Antibody Fv substitutions against the nicking enzyme V.NmeAIP

The target is the type II nicking enzyme V.NmeAIP from Neisseria meningitidis.

Target sequence: MTDIFTTSKRSFVMLKIHSKETKPEVLVRKFLFFQGFRYRKNDKRYVGKPDIVLSKYKTVVFIHGCFWYGHSCNKGHIPKSNTDFWLEKITKNCERDIKNETELEKIGFKVIVVWECELKNKAICRERLNRLVREIKDAV

Starting Fv, with each chain numbered sequentially: VH: QVQLVQSGAEVKKPGASVKVSCKAFGYTFTNYYIHWVRQAPGQGLEWVGWINPSSGDTNYAQKFQGRVTMTRDTSISTAYMELSRLRSDDTAVYYCARFQKKLDNLDIWGQGTMVTVSS VL: DIQMTQSPSSVSASVGDRVTIACRASESIYYFLNWYQQRPGKAPQLLIYAASRLQSGVPSRFSGSGSGTDFTLTINSLQPEDFATYYCQQFPTKVLTFGGGTKLEIK

Predicted structure:
């Protein structure tokens, strides 16, 4: 679908979607819906329970918390208390996710990950969500 | 099959530039940073830099600042590294490698591209 | 930048031997250390990640240990295909650093 919104309109829509009370996955889902995408959520047929499934584009989107998945932006925020426990839990989560992504890619899905840190700042969030649209539409 | 396939060997004269390509297969190209690592004959591994294919953002080792440019074309799942003002000590095998950001490792490597810089 | 120091720079050993290779970081990197194997004429391959976890397909004779600044790679009962160069590597927030390598040669 061709984007019919001007840059100013798109900026205004971003401000309305980006609310401090909106959960990251809801924010992304609302943005994609406003952009004209059709998707499924909570589709149990797909390993890893992707936050968003766009069947038309053979694409799944995961929204990951930076701490629980060991994203590099947060390496210095590992709790000092019980450090070994948290590192083991993060590593196990990452290993499971990699396995699930591989399985999805083997059945022909494109797997896109959006990190929560990319959604916190309004300007960064706008840029990330615009990239997400392009990544979904890219044939590969 | 998940793999990175690099362009062929290059022979260059000092002062020239080289552009090496790295095409990704079997995975979602924009999900993984591509790192470039070089190895001079008989030497260890030297990090050159990375590119985020999703954003186009780059970060280069200080030694290469001003001489290296990393780009990508997401429509063909290909990353590029261009090194300019070549010197004889740039002679090396240049590898691209996929960065698995969830586990912070280089889990898939290209086969390497030999770049020879000689008079 | 974090400096990675490997020792020894080379080691000679026989098939069946047990070999230990050390890697030291200039400051604490917790568990964030990887090991790579590079056979002659080949690209490096990921061997161990997060200090001690084996990559898929890596034989159980390989093990890694350590945390903080001091790490070891151990090969129990060397096989002919294990004669290679081994690199440790810390993973970065932005900058990636390799150790100098340890060449494992047949005696």
């Amino acid at each position: 679908m061709t984007d019919i919104f001007t840059t100013s309109k798109r900026s205004f829509v971003m401000l309305k979607i980006h609310s401090k009370e909106t959960k990251p996955e809801v924010l992304v889902r609302k943005f994609l819906f406003f952009q004209g995408f059709r998707y499924r959520k909570n589709d149990k047929r797909y390993v890893g329970k992707p936050d968003i499934v766009l069947s038309k584009y053979k694409t799944v989107v995961f929204i990951h918390g930076c701490f629980w998945y060991g994203h590099s932006c947060n390496k210095g925020h590992i709790p000092k208390s019980n450090t070994d426990f948290w590192l083991e839990k993060i590593t196990k989560n990452c290993e499971r996710d990699i396995k699930n992504e591989t399985e999805l890619e083997k059945i022909g899905f494109k797997v896109i990950v959006v990190w929560e840190c990319e959604l916190k700042n309004k300007a960064i969030c706008r840029e990330r969500l615009n990239r997400l649209v392009r990544e979904i539409k890219d044939a590969v | 099959q998940v793999q990175l396939v690099q362009s062929g060997a290059e022979v260059k004269k000092p002062g020239a530039s080289v552009k090496v390509s790295c095409k990704a297969f079997g995975y979602t190209f924009t999900n993984y940073y591509i790192h470039w690592v070089r190895q001079a004959p008989g030497q260890g591994l030297e990090w050159v830099g990375w590119i985020n294919p999703s954003s186009g953002d780059t970060n280069y080792a200080q030694k290469f600042q001003g001489r290296v440019t990393m780009t990508r074309d997401t429509s063909i799942s290909t990353a590029y590294m261009e090194l300019s003002r070549l010197r004889s000590d740039d002679t090396a095998v240049y590898y691209c490698a996929r960065f698995q950001k969830k586990l912070d490792n280089l889990d898939i490597w290209g086969q390497g591209t030999m770049v020879t810089v000689s008079s | 930048d974090i400096q990675m120091t490997q020792s020894p720079s080379s080691v000679s050993a026989s098939v069946g031997d047990r070999v230990t290779i050390a890697c030291r970081a200039s400051e604490s990197i917790y568990y964030f250390l990887n090991w790579y194997q590079q056979r002659p004429g080949k690209a490096p391959q990921l061997l161990i990640y997060a200090a001690s976890r084996l990559q898929s397909g890596v034989p159980s004779r390989f093990s890694g240990s350590g945390s903080g600044t001091d790490f070891t790679l151990t090969i129990n009962s060397l096989q002919p295909e294990d004669f290679a160069t081994y690199y440790c590597q810390q993973f970065p927030t932005k900058v990636l650093t390799f150790g100098g390598g340890t060449k494992l040669e047949i005696k």

All structures and binding outcomes here come from computation, and none has been measured.

Mutant 1. Changing heavy-chain aspartate 104 to glutamine is predicted to improve binding slightly. In CDR-H3, the aspartate forms a salt bridge with target Lys75, whereas the longer, neutral glutamine hydrogen-bonds to the backbone of target Gly70. Light-chain Tyr30 also settles against target Thr83. These gains seem to just outweigh the lost ion pair, and the glutamine is carried forward.

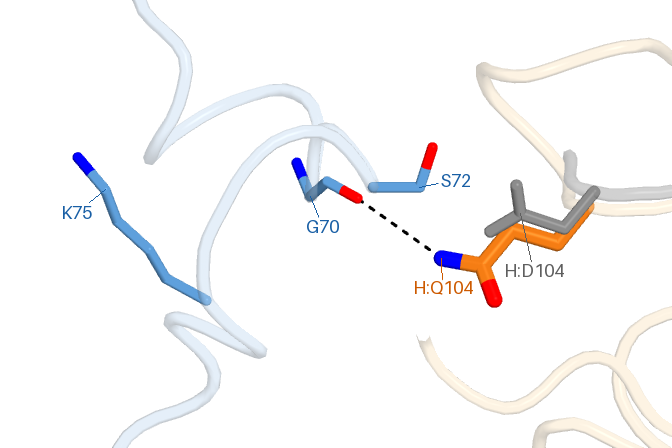
Heavy-chain aspartate 104 (gray) to glutamine (orange), with target Gly70, Ser72 and Lys75 in blue. Only one of the repeated predictions is pictured each time, with dashes for its possible hydrogen bonds; the discussion ignores those that don't recur across predictions.

Mutant 2. Heavy-chain lysine 102 to leucine scores far below the best design so far. This CDR-H3 lysine lies against target Cys94, Ile98 and Trp115, hydrogen-bonds to His64, and makes salt bridges with Asp97 and Glu101. The mutant cannot be placed reliably, but leucine presumably lacks the reach and polar tip this site favors.

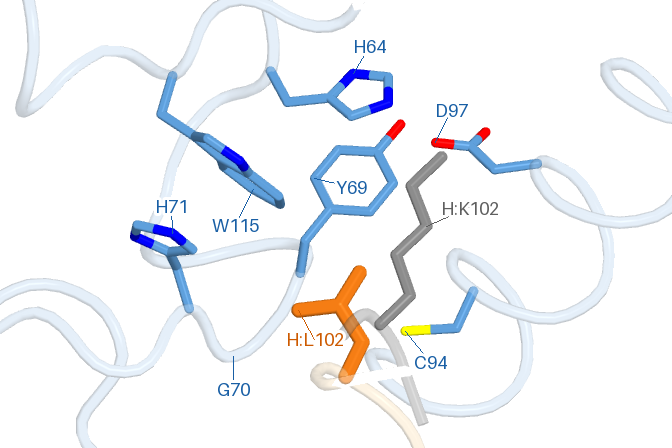
Heavy-chain lysine 102 to leucine, among target His64, Cys94, Asp97 and Trp115.

Mutant 3. Light-chain phenylalanine 32 to leucine leaves predicted binding about the same. The CDR-L1 ring rests on target Ile78 and Leu87, while leucine only grazes Leu87. Neighboring light-chain Tyr31 leaves target Asp84 and hydrogen-bonds to the backbone of Leu87 and Glu88, which may compensate. Phenylalanine stays.

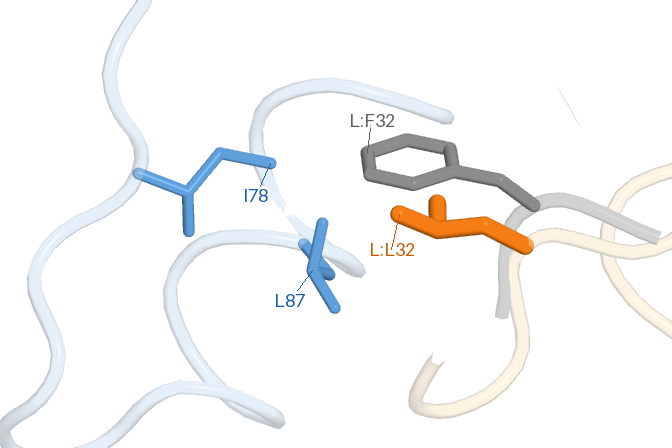
Light-chain phenylalanine 32 to leucine, beside target Ile78 and Leu87.

Mutant 4. Together, heavy-chain asparagine 31 to tyrosine and glutamine 100 to aspartate are computed to be strongly unfavorable. The CDR-H1 asparagine hydrogen-bonds to a target strand through the backbone of Val111 and Val113, and the glutamine leans on target Ile98. No dependable model of the mutant emerges. A bulky ring could break the strand contacts, or aspartate could be repelled by the acidic target helix, but the effects cannot be separated.

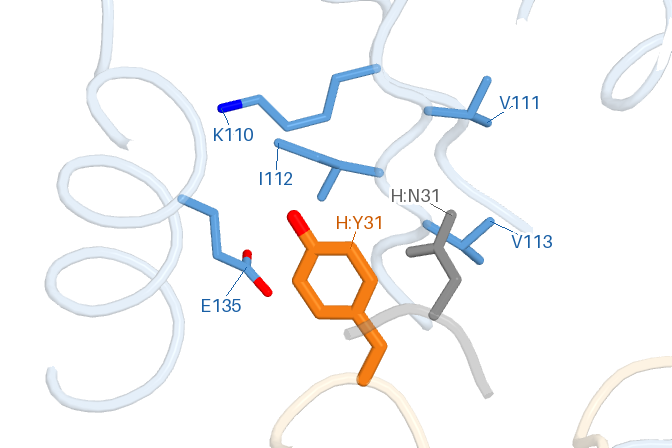
Heavy-chain asparagine 31 to tyrosine, with target Val111, Ile112 and Val113.

Mutant 5. Heavy-chain serine 55 to tyrosine, paired with heavy-chain glutamine 100 to tyrosine, is predicted to impair binding greatly. The serine, in CDR-H2, sits against target Arg131, and the glutamine against Ile98. Either new ring might crowd its site, though the mutant's placement is too uncertain to tell.

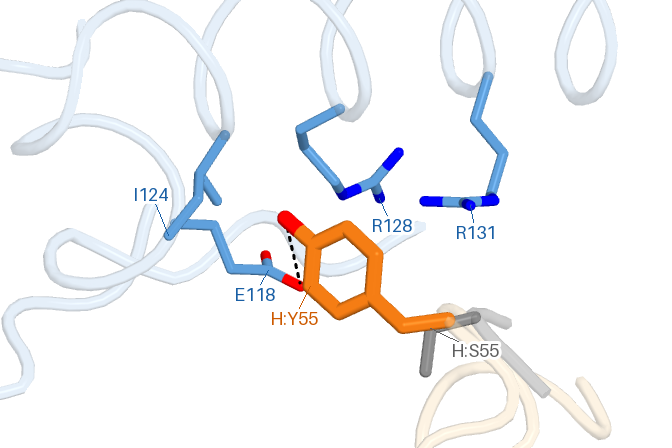
Heavy-chain serine 55 to tyrosine, near target Glu118, Ile124, Arg128 and Arg131.

Mutant 6. Light-chain threonine 93 to serine scores about level with the best design so far. The CDR-L3 threonine has no persistent partner, and serine only brushes target Tyr69 and Gly70. The heavy chain gains hydrogen bonds to target Trp68, His71 and Glu135 while some packing is lost elsewhere, apparently an even trade. The substitution is not kept.

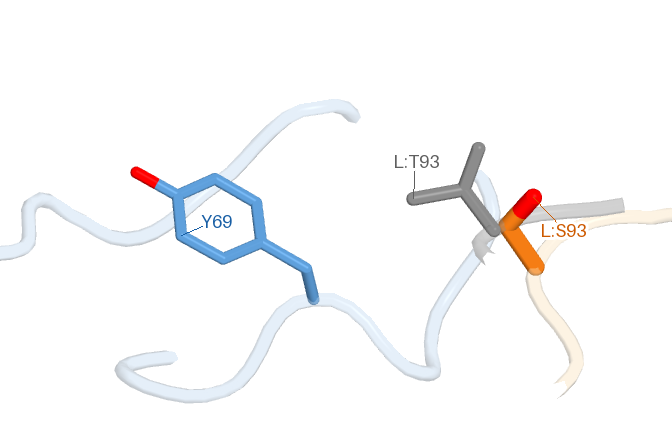
Light-chain threonine 93 to serine, with target Tyr69.

Mutant 7. The combination of heavy-chain serine 54 to phenylalanine and light-chain tyrosine 31 to isoleucine is computed to be highly unfavorable. The serine hydrogen-bonds to target Arg131 and Glu135, while the tyrosine bonds to target Asp84 and lies against Leu87. Neither replacement side chain can hydrogen-bond, a plausible cause, but there is no trustworthy structure and neither substitution can be singled out.

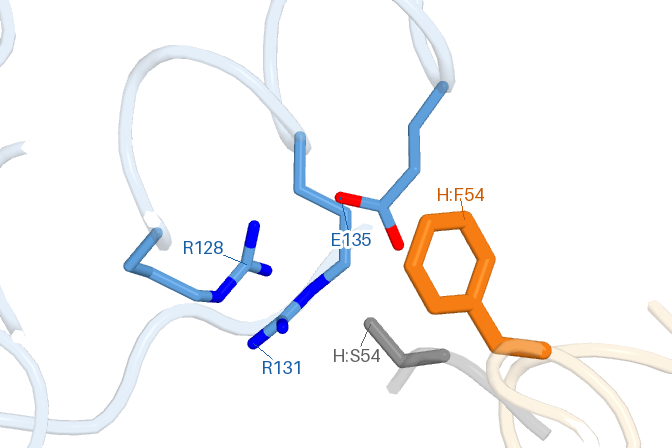
Heavy-chain serine 54 to phenylalanine, beside target Arg128, Arg131 and Glu135.

Mutant 8. Heavy-chain lysine 102 to valine is predicted to impair binding severely. As with leucine, the model finds no convincing arrangement. Short, branched valine has nothing to offer target His64, Asp97 or Glu101, which suggests that an aliphatic side chain alone cannot satisfy this pocket.

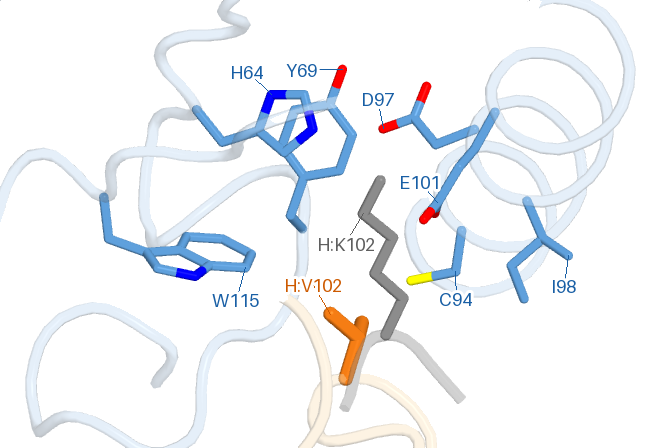
Heavy-chain lysine 102 to valine, among target His64, Asp97, Glu101 and Trp115.

Mutant 9. Heavy-chain threonine 28 to histidine scores slightly below the best design so far. This CDR-H1 threonine hydrogen-bonds to target Glu105 through both side chain and backbone, and also to the backbone of Val111. Histidine gives up those bonds and lies against target Lys110 and Ile112. New hydrogen bonds from heavy-chain Thr30 to target Glu135 and heavy-chain Lys101 to target His71 may soften the loss.

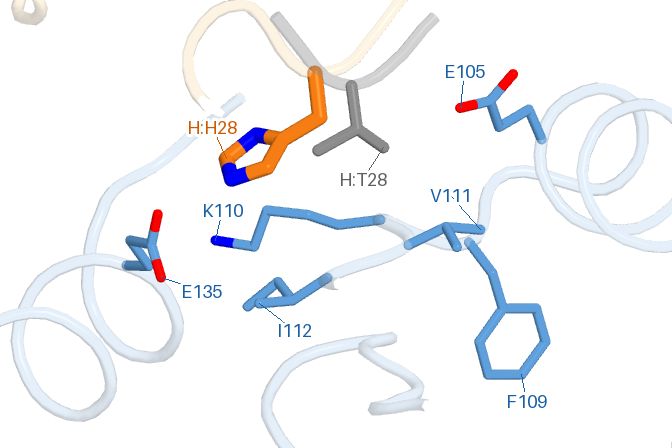
Heavy-chain threonine 28 to histidine, with target Glu105, Lys110, Val111 and Ile112.

Mutant 10. Heavy-chain lysine 102 to tyrosine, with light-chain tyrosine 30 to isoleucine, is predicted to improve binding. The new tyrosine retains lysine's packing and its hydrogen bond to target His64, and adds packing against His64 and Tyr69. The old salt bridges go, but heavy-chain Lys101 now pairs with target Glu101, which also takes a hydrogen bond from heavy-chain Tyr32. Light-chain Ile30 loses its predecessor's contact with target Thr83. A better-filled pocket with a polar tip preserved is the likely explanation, although neither substitution is tested alone. Both are carried forward.

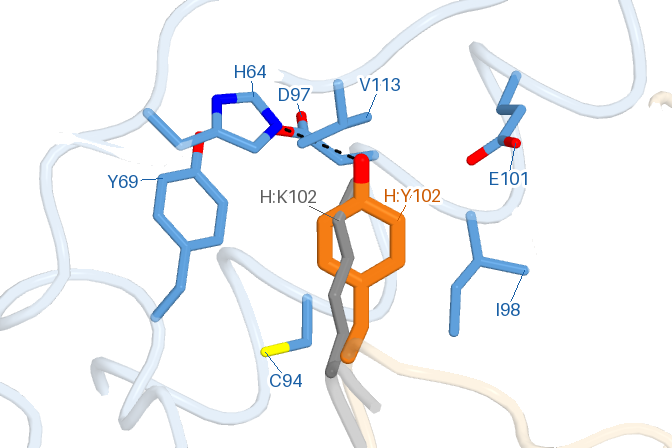
Heavy-chain lysine 102 to tyrosine, among target His64, Tyr69, Cys94, Asp97, Ile98 and Glu101.

Mutant 11. Heavy-chain serine 55 to tryptophan is computed to be unfavorable. The indole keeps the contact with target Arg131 and extends to Arg134, but heavy-chain Thr28 loses its hydrogen bonds to target Glu105 and Val111. Accommodating the large ring seems to shift the Fv at the expense of CDR-H1.

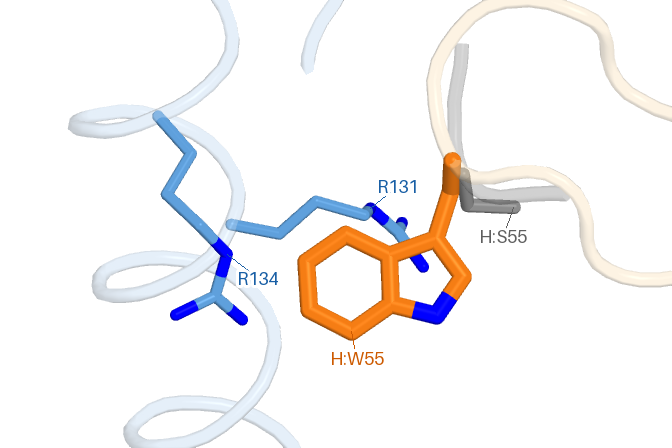
Heavy-chain serine 55 to tryptophan beside target Arg131 and Arg134, with the previous binder superimposed on the new pose.

Mutant 12. Heavy-chain serine 54 to glutamate scores far below the best design so far. In place of serine's hydrogen bonds, glutamate makes salt bridges with target Arg128 and Arg131, but it also approaches the like charges of Glu118 and Glu135. Heavy-chain Thr28 and Asn31 lose bonds to the backbone of the target strand. Repulsion and extra length probably cost more than the ion pairs return.

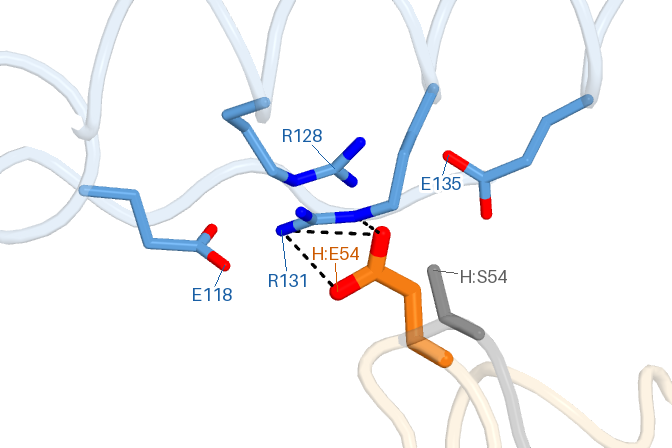
Heavy-chain serine 54 to glutamate, with target Glu118, Arg128, Arg131 and Glu135.

Mutant 13. Light-chain tyrosine 31 to asparagine is computed to be roughly neutral. In the best design so far, the tyrosine lies along the target loop from Gly76 to Ile78 and hydrogen-bonds to the backbone of His77. Asparagine instead meets target Leu87, as does light-chain Ile30. The ring's loop contacts thus look replaceable, though the substitution is not adopted.

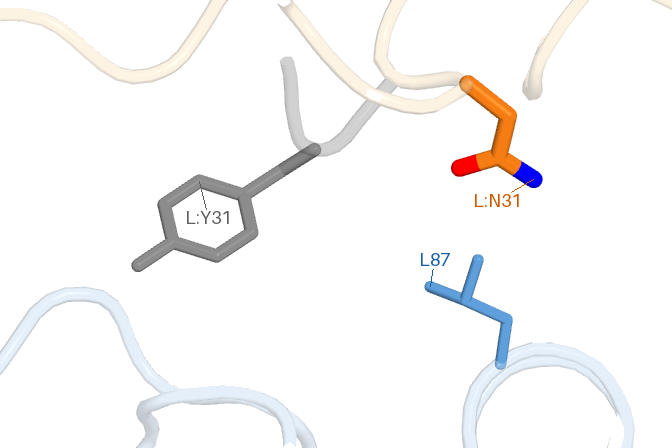
Light-chain tyrosine 31 to asparagine near target Leu87, with the previous binder overlaid on the new pose.

Mutant 14. Heavy-chain glutamine 100 to asparagine and light-chain tyrosine 31 to glycine are together computed to be favorable. The shorter amide only skims target Ile98, and glycine gives up the contacts with the target loop. Heavy-chain Tyr32 comes onto Ile98 as heavy-chain Leu103 leaves it. Less bulk may let the Fv seat better, but the contacts do not clearly explain the gain or say which substitution supplies it. Both are kept.

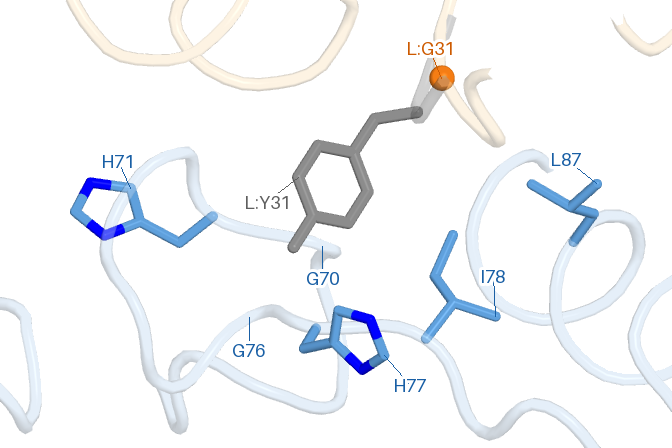
Light-chain tyrosine 31 to glycine, with target Gly76, His77, Ile78 and Leu87.

Mutant 15. Heavy-chain tyrosine 102 to lysine, combined with light-chain phenylalanine 32 to leucine, is predicted to impair binding greatly. Lysine recovers its salt bridges with target Asp97 and Glu101 but lacks the ring's packing against His64, Tyr69 and Ile98. Heavy-chain Asn31 and Tyr32 also lose their bonds to Glu101. The leucine meets target Leu87, replacing phenylalanine's faint contacts with Ile90, Thr91 and Cys94. Its neutrality in mutant 3 points toward the lost tyrosine, but its surroundings have since changed, so both may contribute.

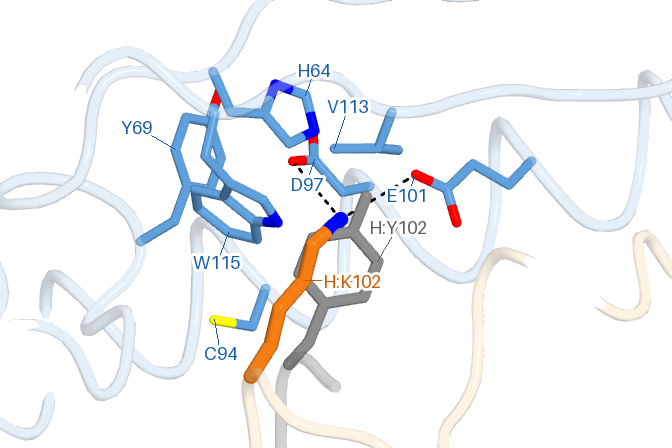
Heavy-chain tyrosine 102 to lysine, among target His64, Tyr69, Asp97, Glu101 and Trp115.

Mutant 16. With heavy-chain tyrosine 32 to histidine and light-chain phenylalanine 91 to tyrosine, the Fv scores below the best design so far. Histidine preserves the hydrogen bond to target Glu101 but no longer covers Ile98, and the light-chain tyrosine loses phenylalanine's contact with target Ser72. Heavy-chain Tyr102 also parts from target His64. Either substitution could be loosening the fit around the pocket.

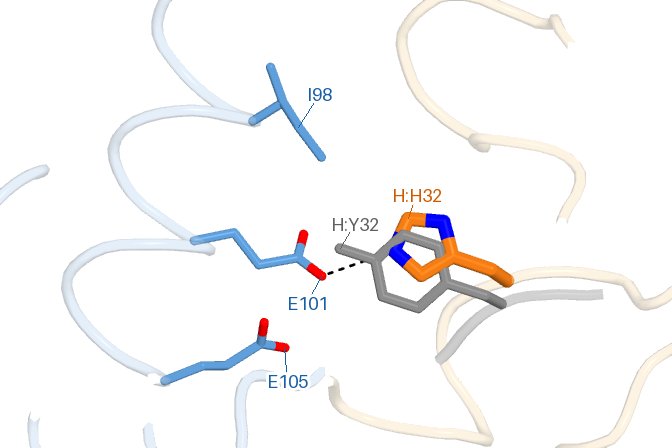
Heavy-chain tyrosine 32 to histidine, beside target Ile98, Glu101 and Glu105.

Mutant 17. Light-chain phenylalanine 32 to valine is computed to be strongly unfavorable. The ring makes only glancing contact with target Ile90, Thr91 and Cys94, and valine has no lasting partner, a local change that hardly explains the size of the effect. Farther off, light-chain Arg53 loses its salt bridge to target Glu95, while heavy-chain Asn31 and Tyr32 lose contacts with target Glu101 and Ile98, respectively. The ring may help position the Fv along this helix.

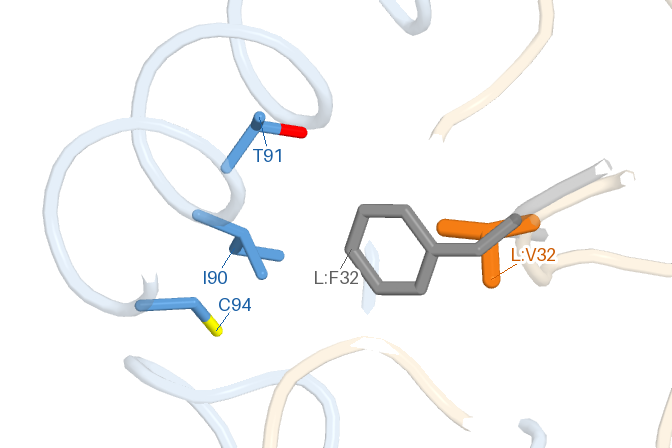
Light-chain phenylalanine 32 to valine, with target Ile90, Thr91 and Cys94.

Mutant 18. Light-chain threonine 93 to asparagine scores above the best design so far. Threonine just reaches target Ser72, asparagine makes no consistent contact, and nothing changes elsewhere, so the contacts leave the gain unexplained. The asparagine is kept.

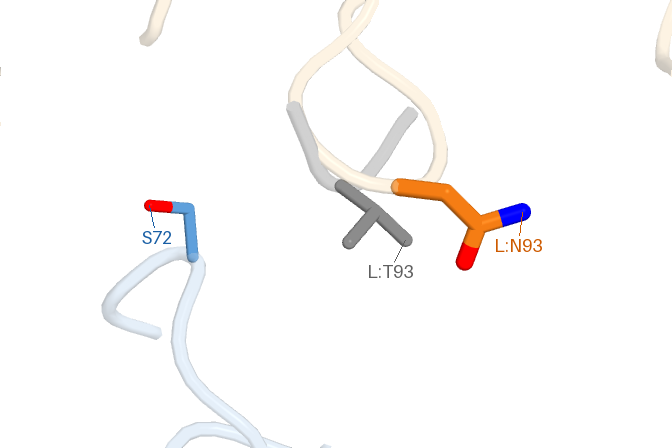
Light-chain threonine 93 to asparagine, near target Ser72.

Mutant 18 is the best design overall, scoring far above the starting Fv with a confidently predicted interface. It carries heavy-chain glutamine 100 to asparagine, lysine 102 to tyrosine and aspartate 104 to glutamine, along with light-chain tyrosine 30 to isoleucine, tyrosine 31 to glycine and threonine 93 to asparagine.

Final sequence: VH: QVQLVQSGAEVKKPGASVKVSCKAFGYTFTNYYIHWVRQAPGQGLEWVGWINPSSGDTNYAQKFQGRVTMTRDTSISTAYMELSRLRSDDTAVYYCARFNKYLQNLDIWGQGTMVTVSS VL: DIQMTQSPSSVSASVGDRVTIACRASESIIGFLNWYQQRPGKAPQLLIYAASRLQSGVPSRFSGSGSGTDFTLTINSLQPEDFATYYCQQFPNKVLTFGGGTKLEIK

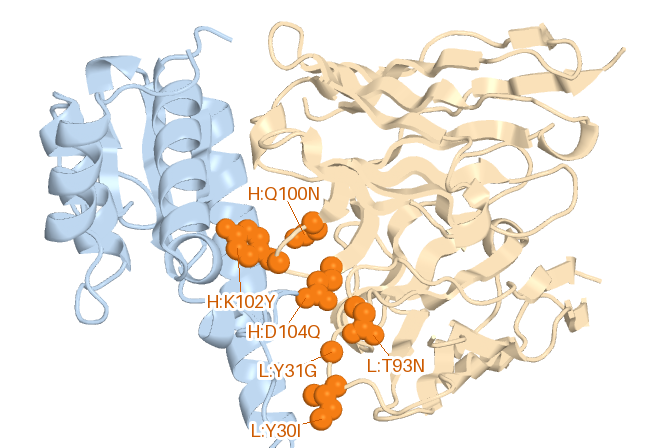
The final complex, with the target in pale blue, the Fv in pale orange and the side chains that differ from the start as orange spheres.

For this target, the predictions favor a long or aromatic side chain with a polar tip at heavy-chain 102, able to lie among target Tyr69, Cys94, Ile98 and Trp115 while hydrogen-bonding to His64. The best designs have tyrosine there, with heavy-chain Asn31, Tyr32 and Lys101 satisfying target Glu101. Small polar residues suit the flanks: heavy-chain Thr28 and Asn31 along the target strand at Val111 and Val113, and heavy-chain Ser54 and Ser55 by target Arg131. At heavy-chain 104, a neutral amide reaching the backbone of target Gly70 is slightly preferred to aspartate.

In the favored light chain, Tyr49 and Arg53 hold target Glu95, and the rings of Phe32 and Phe91 meet target Thr91 and Ser72. Light-chain positions 30, 31 and 93 are more accommodating, with isoleucine, glycine and asparagine in the best combination seen. The predictions argue against leucine or valine at heavy-chain 102, an acid at heavy-chain 54, large rings at heavy-chain 55 and valine at light-chain 32. Added contacts tend not to pay when they come at the cost of the hydrogen bonds to the target strand.